Q: The target is an AcrR family transcriptional regulator from Negativicoccus succinicivorans.

Target sequence: MKDKILKTAEKVITRRGTKFTMDELAAALNMSKRTLYEQFASKEELIETIFLVRMDRWEEYHHKLMEDAEIPVERFLHDYFIPSSKDYTIVTSELLGLLLRHYPNVKEKLLARSENEWERLEAYLTRQKEAGNIETPDIQVLIFILQSLMVFATSKYVENNDAKQYMKSLEDSIAVVLTGILPKK

Starting minibinder: ESARLRARKEFLEAALKALDKAEEEEKKDPGNKKIAKAKKQAQRNILIALAGFLGGSMTETLVSVPFNN

A: All structures and binding changes here are computed predictions, not laboratory measurements.

Q: Quick check on binder substitutions Val65Ile + Asn69Arg: predicted gain, loss, or wash?

A: A wash, so the starting design remains the current lead. Binder residue 65 trades target Ile90 for Tyr157, one hydrophobic partner for another, and residue 69 finds no steady partner in either form.

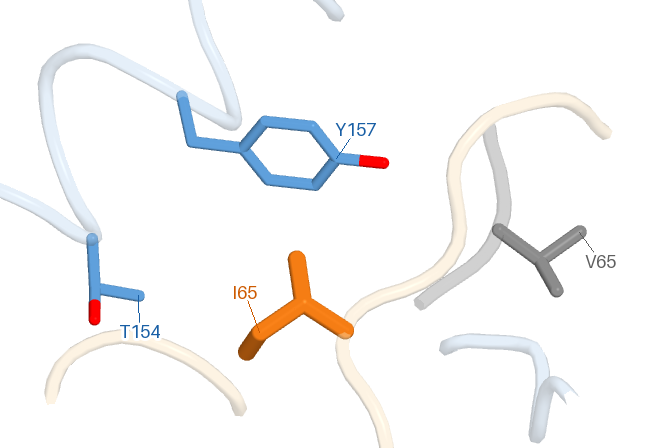
Val65Ile near target Thr154 and Tyr157, with the old binder laid onto the new pose, the old side chain gray, the new one orange and target residues blue. Dashes in these pictures mark polar contacts in a single prediction; only those that persist from model to model count as bonds in the text.

Q: After Leu50Ile, is the binder expected to attach better?

A: No, about as before. Both isomers rest against target Leu96 and Leu100 from the binder's second helix, suggesting that this patch tolerates different branching.

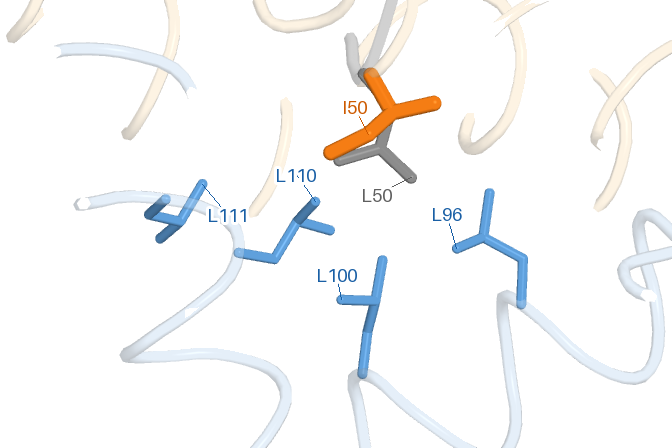
Leu50Ile beside target Leu96, Leu100, Leu110 and Leu111.

Q: Would Arg4Asn + Leu50Gln + Val63Leu strengthen the grip?

A: No, predicted binding stays roughly level. Binder residue 4 still only grazes the target. Gln50 keeps target Leu96 but loses Leu100, while Leu63 reaches target Tyr157 and Tyr166, so losses and gains may cancel.

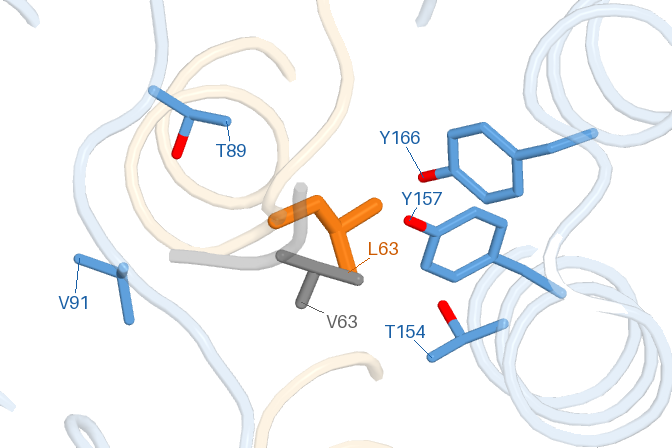
Val63Leu with target Val91, Tyr157 and Tyr166.

Q: Rate Asp20Ala: helps, hurts, or neutral?

A: Neutral, as modelled. Alanine gives up a salt bridge to target Arg101. That bridge seems dispensable, perhaps because binder Glu23 pairs with the same arginine.

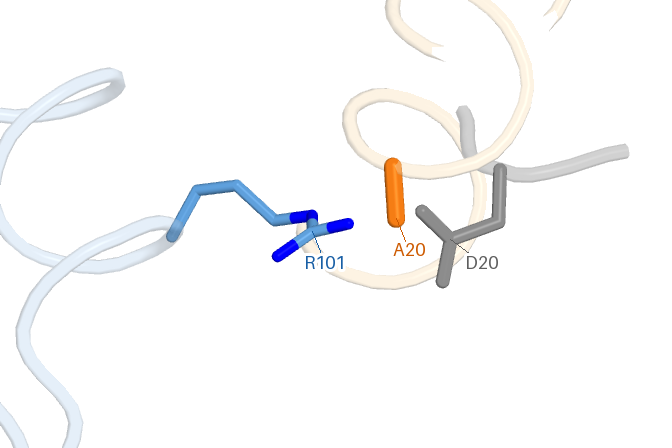
Asp20Ala next to target Arg101.

Q: Does Ile48Lys + Gly56Ala leave binding unchanged?

A: Yes, essentially unchanged in the prediction. Lys48 settles against target Ser155, and Ala56 against target Tyr80 and Phe81. However, the pose shifts, and contacts elsewhere with target Thr154 and Trp58 drop away.

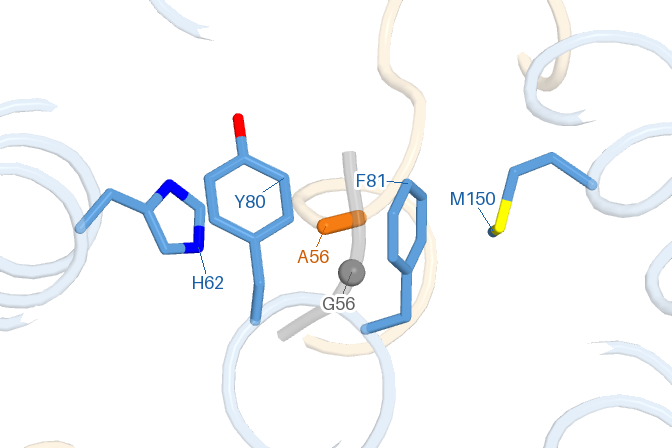
Gly56Ala among target His62, Tyr80, Phe81 and Met150.

Q: Say whether Leu16Met + Glu23Asp raises predicted binding.

A: It doesn't; binding is flat. Both first-helix substitutions preserve the existing chemistry. Met16 keeps target Leu100 and Arg101 while adding Lys107, and the shorter Asp23 still forms a salt bridge with target Arg101.

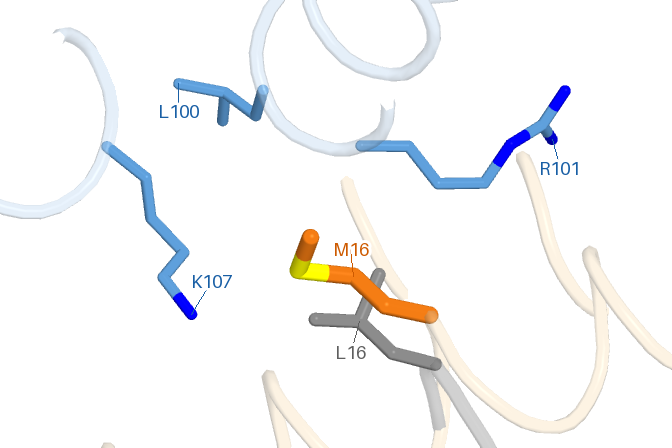
Leu16Met beside target Leu100, Arg101 and Lys107.

Q: And Pro66Met: gain, loss, or wash?

A: A predicted gain, and this mutant becomes the current lead. Proline, in the binder's third helix, lies against target Asn161, whereas methionine reaches target Tyr157, Ala163 and Tyr166. A flexible hydrophobic chain plausibly suits those aromatic rings, though the pose also shifts and changes contacts elsewhere.

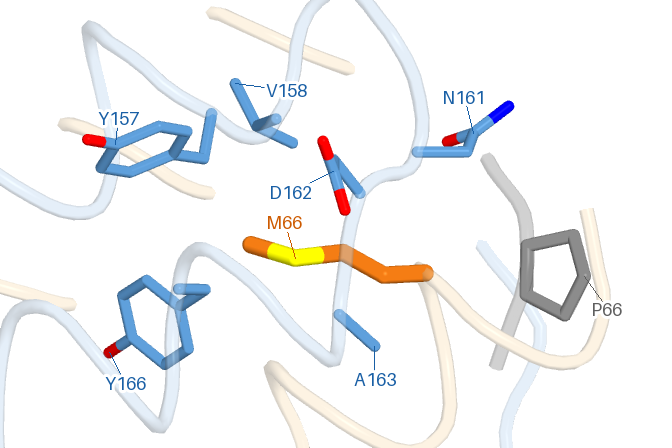
Pro66Met near target Tyr157, Asn161, Ala163 and Tyr166, with the old binder laid onto the new pose.

Q: With Arg8Lys + Glu23Ile + Leu50Ala added, does the binder attach better?

A: No, it is predicted to attach less well. Lys8 keeps the hydrogen bond to target Gln147, but Ile23 cannot form the salt bridge with target Arg101. Ala50 loses target Leu100 and hardly reaches Leu96. The lost charge pair, the thinner hydrophobic contact, or both could be responsible.

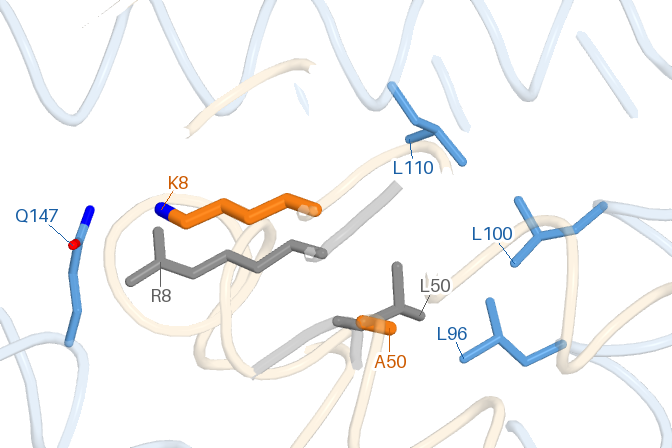
Leu50Ala and Arg8Lys with target Leu96, Leu100, Leu110 and Gln147.

Q: Would Arg44Gln + Phe53Leu tighten the hold?

A: Yes, it strengthens predicted binding, and both substitutions join the current lead. The contacts don't explain why. Gln44 touches target Val158 just as arginine does, and Leu53 keeps a backbone hydrogen bond to target Trp118 while giving up the ring's contacts with Leu111 and Ser114.

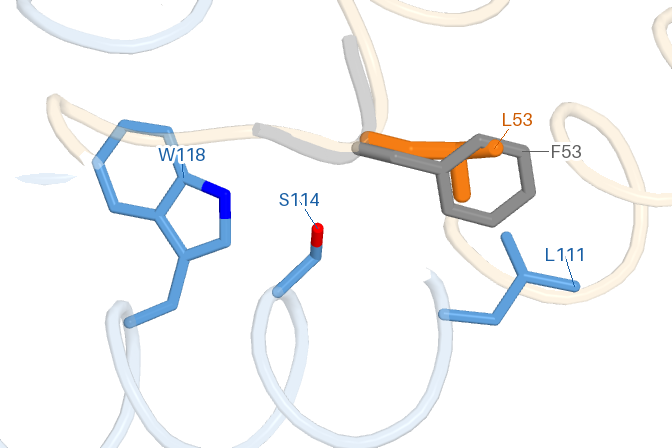
Phe53Leu near target Leu111, Ser114 and Trp118.

Q: How does Arg4Phe + Leu62Ile rate: helps, hurts, or neutral?

A: It helps greatly in the prediction, making this mutant the current lead. Binder residue 4 exchanges a hydrogen bond to target Gln147 for a ring lying against Gln147 and Val151. Residue 62 goes from brushing target Thr154 and Tyr166 to sitting firmly against them. Closer nonpolar packing is a likely reason, but neither substitution can be credited alone.

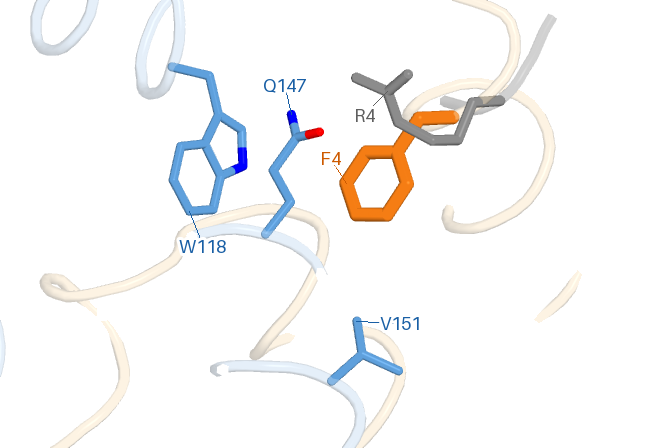
Arg4Phe with target Trp118, Gln147 and Val151.

Q: Does Ser57Glu leave binding where it is?

A: Yes, computed binding is about the same, so serine stays. It hydrogen-bonds to target His62, Arg113 and Glu117. Glutamate makes a salt bridge with that arginine but also brings its negative charge near target Glu117, which may offset the benefit.

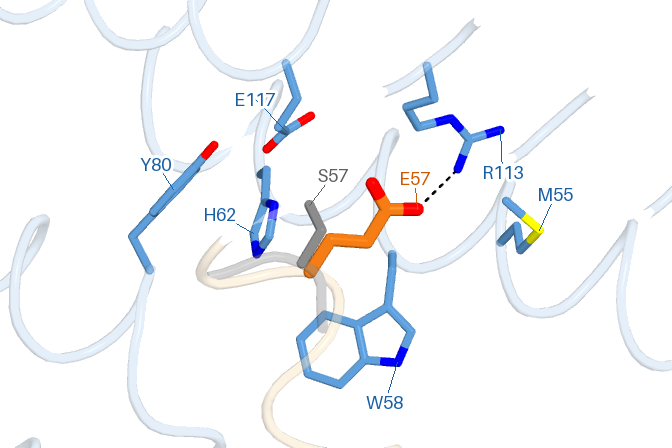
Ser57Glu among target His62, Arg113 and Glu117.

Q: Say whether Ile46Met + Leu53Met + Phe67Glu raises predicted binding.

A: It does, and all three carry forward. Met46 extends beyond target Leu96 to Gly97 and Leu100, while residue 53 stays against target Ser114. Where Phe67 only skims target Ala163, Glu67 rests on it and forms a salt bridge with target Lys86. Both the longer hydrophobic reach and the new charge pair may contribute.

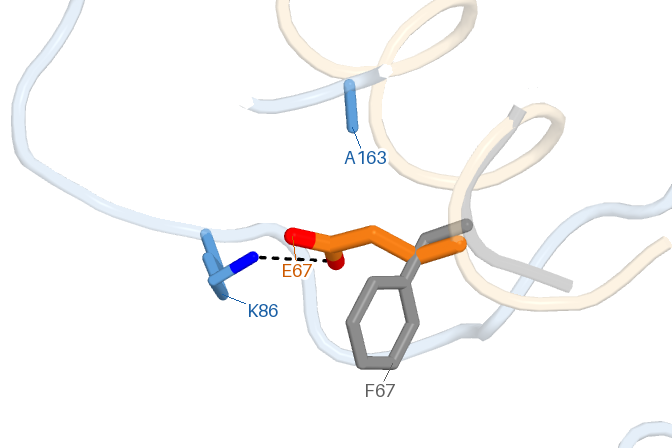
Phe67Glu beside target Lys86 and Ala163.

Q: Is Arg6Lys + Glu24Lys + Ala36Lys a gain, a loss, or a wash?

A: A predicted wash. None of these binder positions touches the target steadily before or after, which probably explains the indifference.

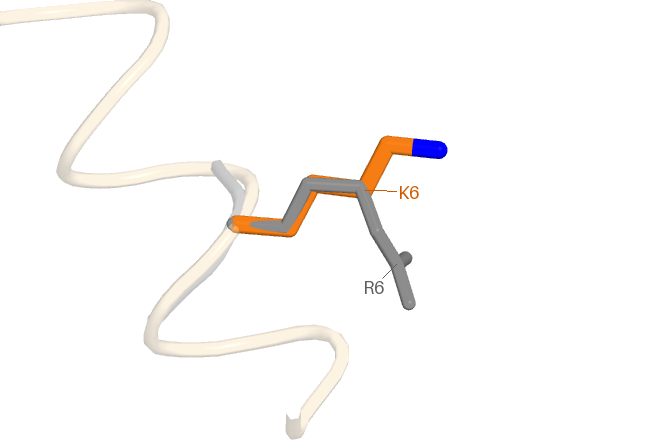
Arg6Lys, with no target residue close enough to be drawn.

Q: Does the binder attach better after Leu12Met + Glu13Asp + Leu50Phe?

A: No, it is expected to attach far less well. Met12 gains a firmer contact with target Leu100, and Asp13 retains the salt bridge to target Lys107. But where Leu50 touches target Leu96, Leu100 and Leu110, Phe50 keeps only the first. The rigid ring may fit poorly among these leucines, although this mutant doesn't isolate it.

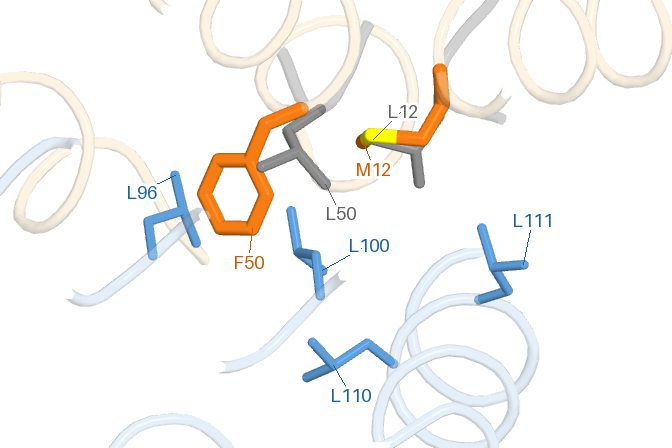
Leu50Phe and Leu12Met with target Leu96, Leu100, Leu110 and Leu111.

Q: Would Leu16Ala + Leu19Gly + Val63Ile strengthen the grip?

A: No, it sharply weakens the modelled grip. Ala16 loses target Leu100, Gly19 scarcely meets target Arg101, and Ile63 loses valine's contacts with target Tyr166 and Met167. The pose shifts too. Packing thus thins on two binder helices at once, and glycine may also destabilize the first.

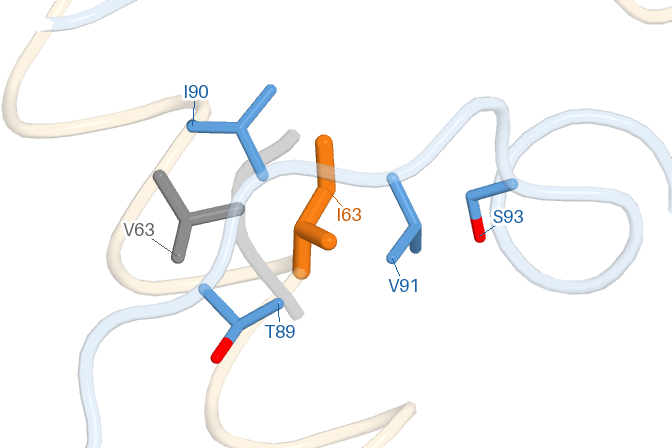
Val63Ile near target Thr89, Ile90, Val91 and Ser93, with the old binder laid onto the new pose.

Q: Rate Gly56Arg: helps, hurts, or neutral?

A: It hurts predicted binding. Glycine makes only glancing contacts, whereas arginine lies against target Trp58, His62, Tyr80 and Pro83 and adds hydrogen bonds. Yet binder Ser57 loses its hydrogen bonds to target His62 and Glu117, and binder Ala51 leaves target Met150. Since alanine is tolerated in an earlier mutant, arginine's bulk or charge may be disturbing its neighbours.

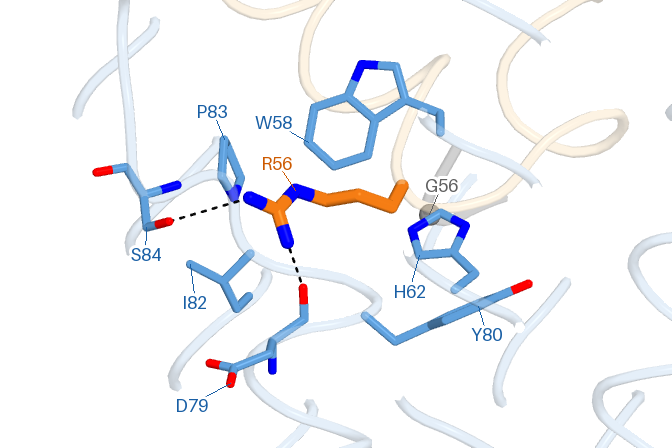
Gly56Arg among target Trp58, His62, Asp79, Tyr80, Pro83 and Ser84.

Q: Does Glu1Ala + Glu13Val + Met46Ser leave binding unchanged?

A: No, predicted binding goes down. Ala1 removes a negative charge near target Glu115, but Val13 forfeits the salt bridge to target Lys107, and Ser46 no longer reaches target Leu96, Gly97 or Leu100. Those losses seem to outweigh any relief from repulsion.

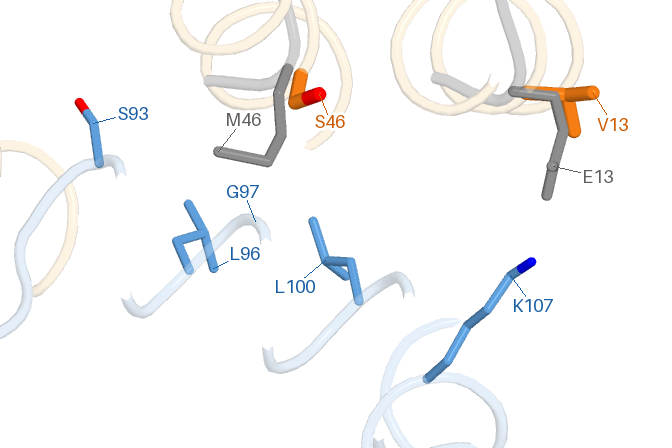
Met46Ser and Glu13Val with target Leu96, Gly97, Leu100 and Lys107.

Q: Say whether Ser57Thr + Glu60Asp + Ile62Arg raises binding.

A: It doesn't; it lowers predicted binding a great deal. Thr57 loses the hydrogen bonds to target His62 and Glu117, and the shorter Asp60 loses the salt bridge to target Arg54. Arg62 hydrogen-bonds to target Tyr166 and the Phe81 backbone, but gives up isoleucine's packing against Thr154 and Tyr166. A charge in those largely nonpolar surroundings may be costly, though any of the three could contribute.

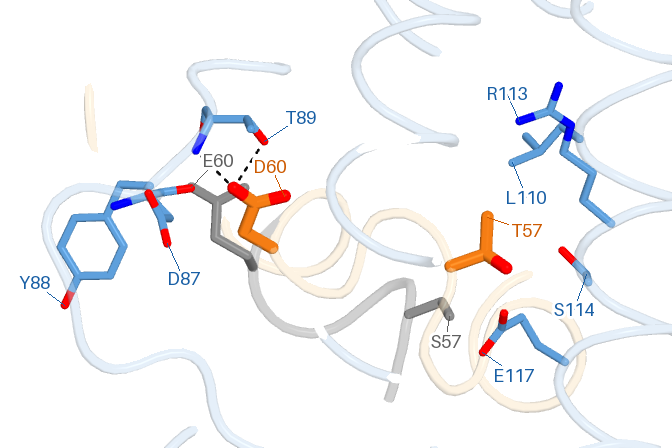
Glu60Asp and Ser57Thr with target Tyr88, Arg113, Ser114 and Glu117.

Q: Which design comes out best overall?

A: The current lead, predicted to bind far better than the start. It carries Arg4Phe + Arg44Gln + Ile46Met + Phe53Met + Leu62Ile + Pro66Met + Phe67Glu.

Its sequence: ESAFLRARKEFLEAALKALDKAEEEEKKDPGNKKIAKAKKQAQQNMLIALAGMLGGSMTETIVSVMENN

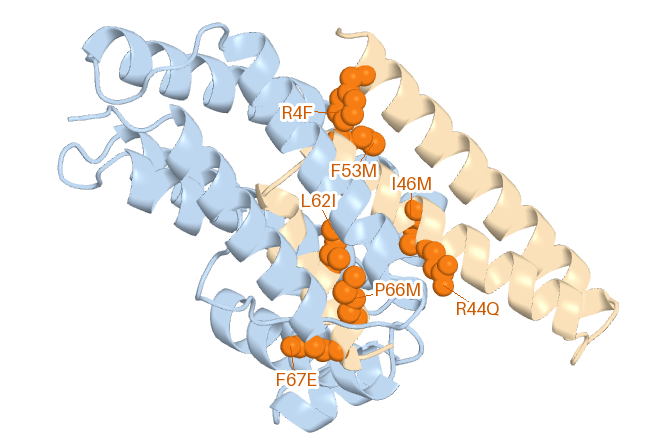
The whole final complex, target pale blue and binder pale orange, with side chains that differ from the start as orange spheres.

Q: What does this target want from a binder?

A: The predictions favor well-fitted hydrophobic side chains on two patches. Binder Leu16, Met46 and Leu50 cover the area around target Leu96 and Leu100. Binder Phe4, Ile62, Val63 and Met66 cover the surface spanning target Val151, Thr154, Tyr157 and Tyr166. Of the gains, only methionine at 66 is isolated by a single substitution.

Around these patches, the favored design places acidic residues at binder positions 13, 60 and 67, opposite target Lys107, Arg54 and Lys86 respectively. It also keeps an acid near target Arg101, and a small hydrogen-bonding serine at binder position 57.

The predictions argue against arginine at binder position 56. Less certainly, because the substitutions come in groups, they disfavor shrinking 16, 19 or 46, alanine or phenylalanine at 50, and arginine at 62. Extra contacts alone are no assurance of better predicted binding, since they can displace useful ones nearby.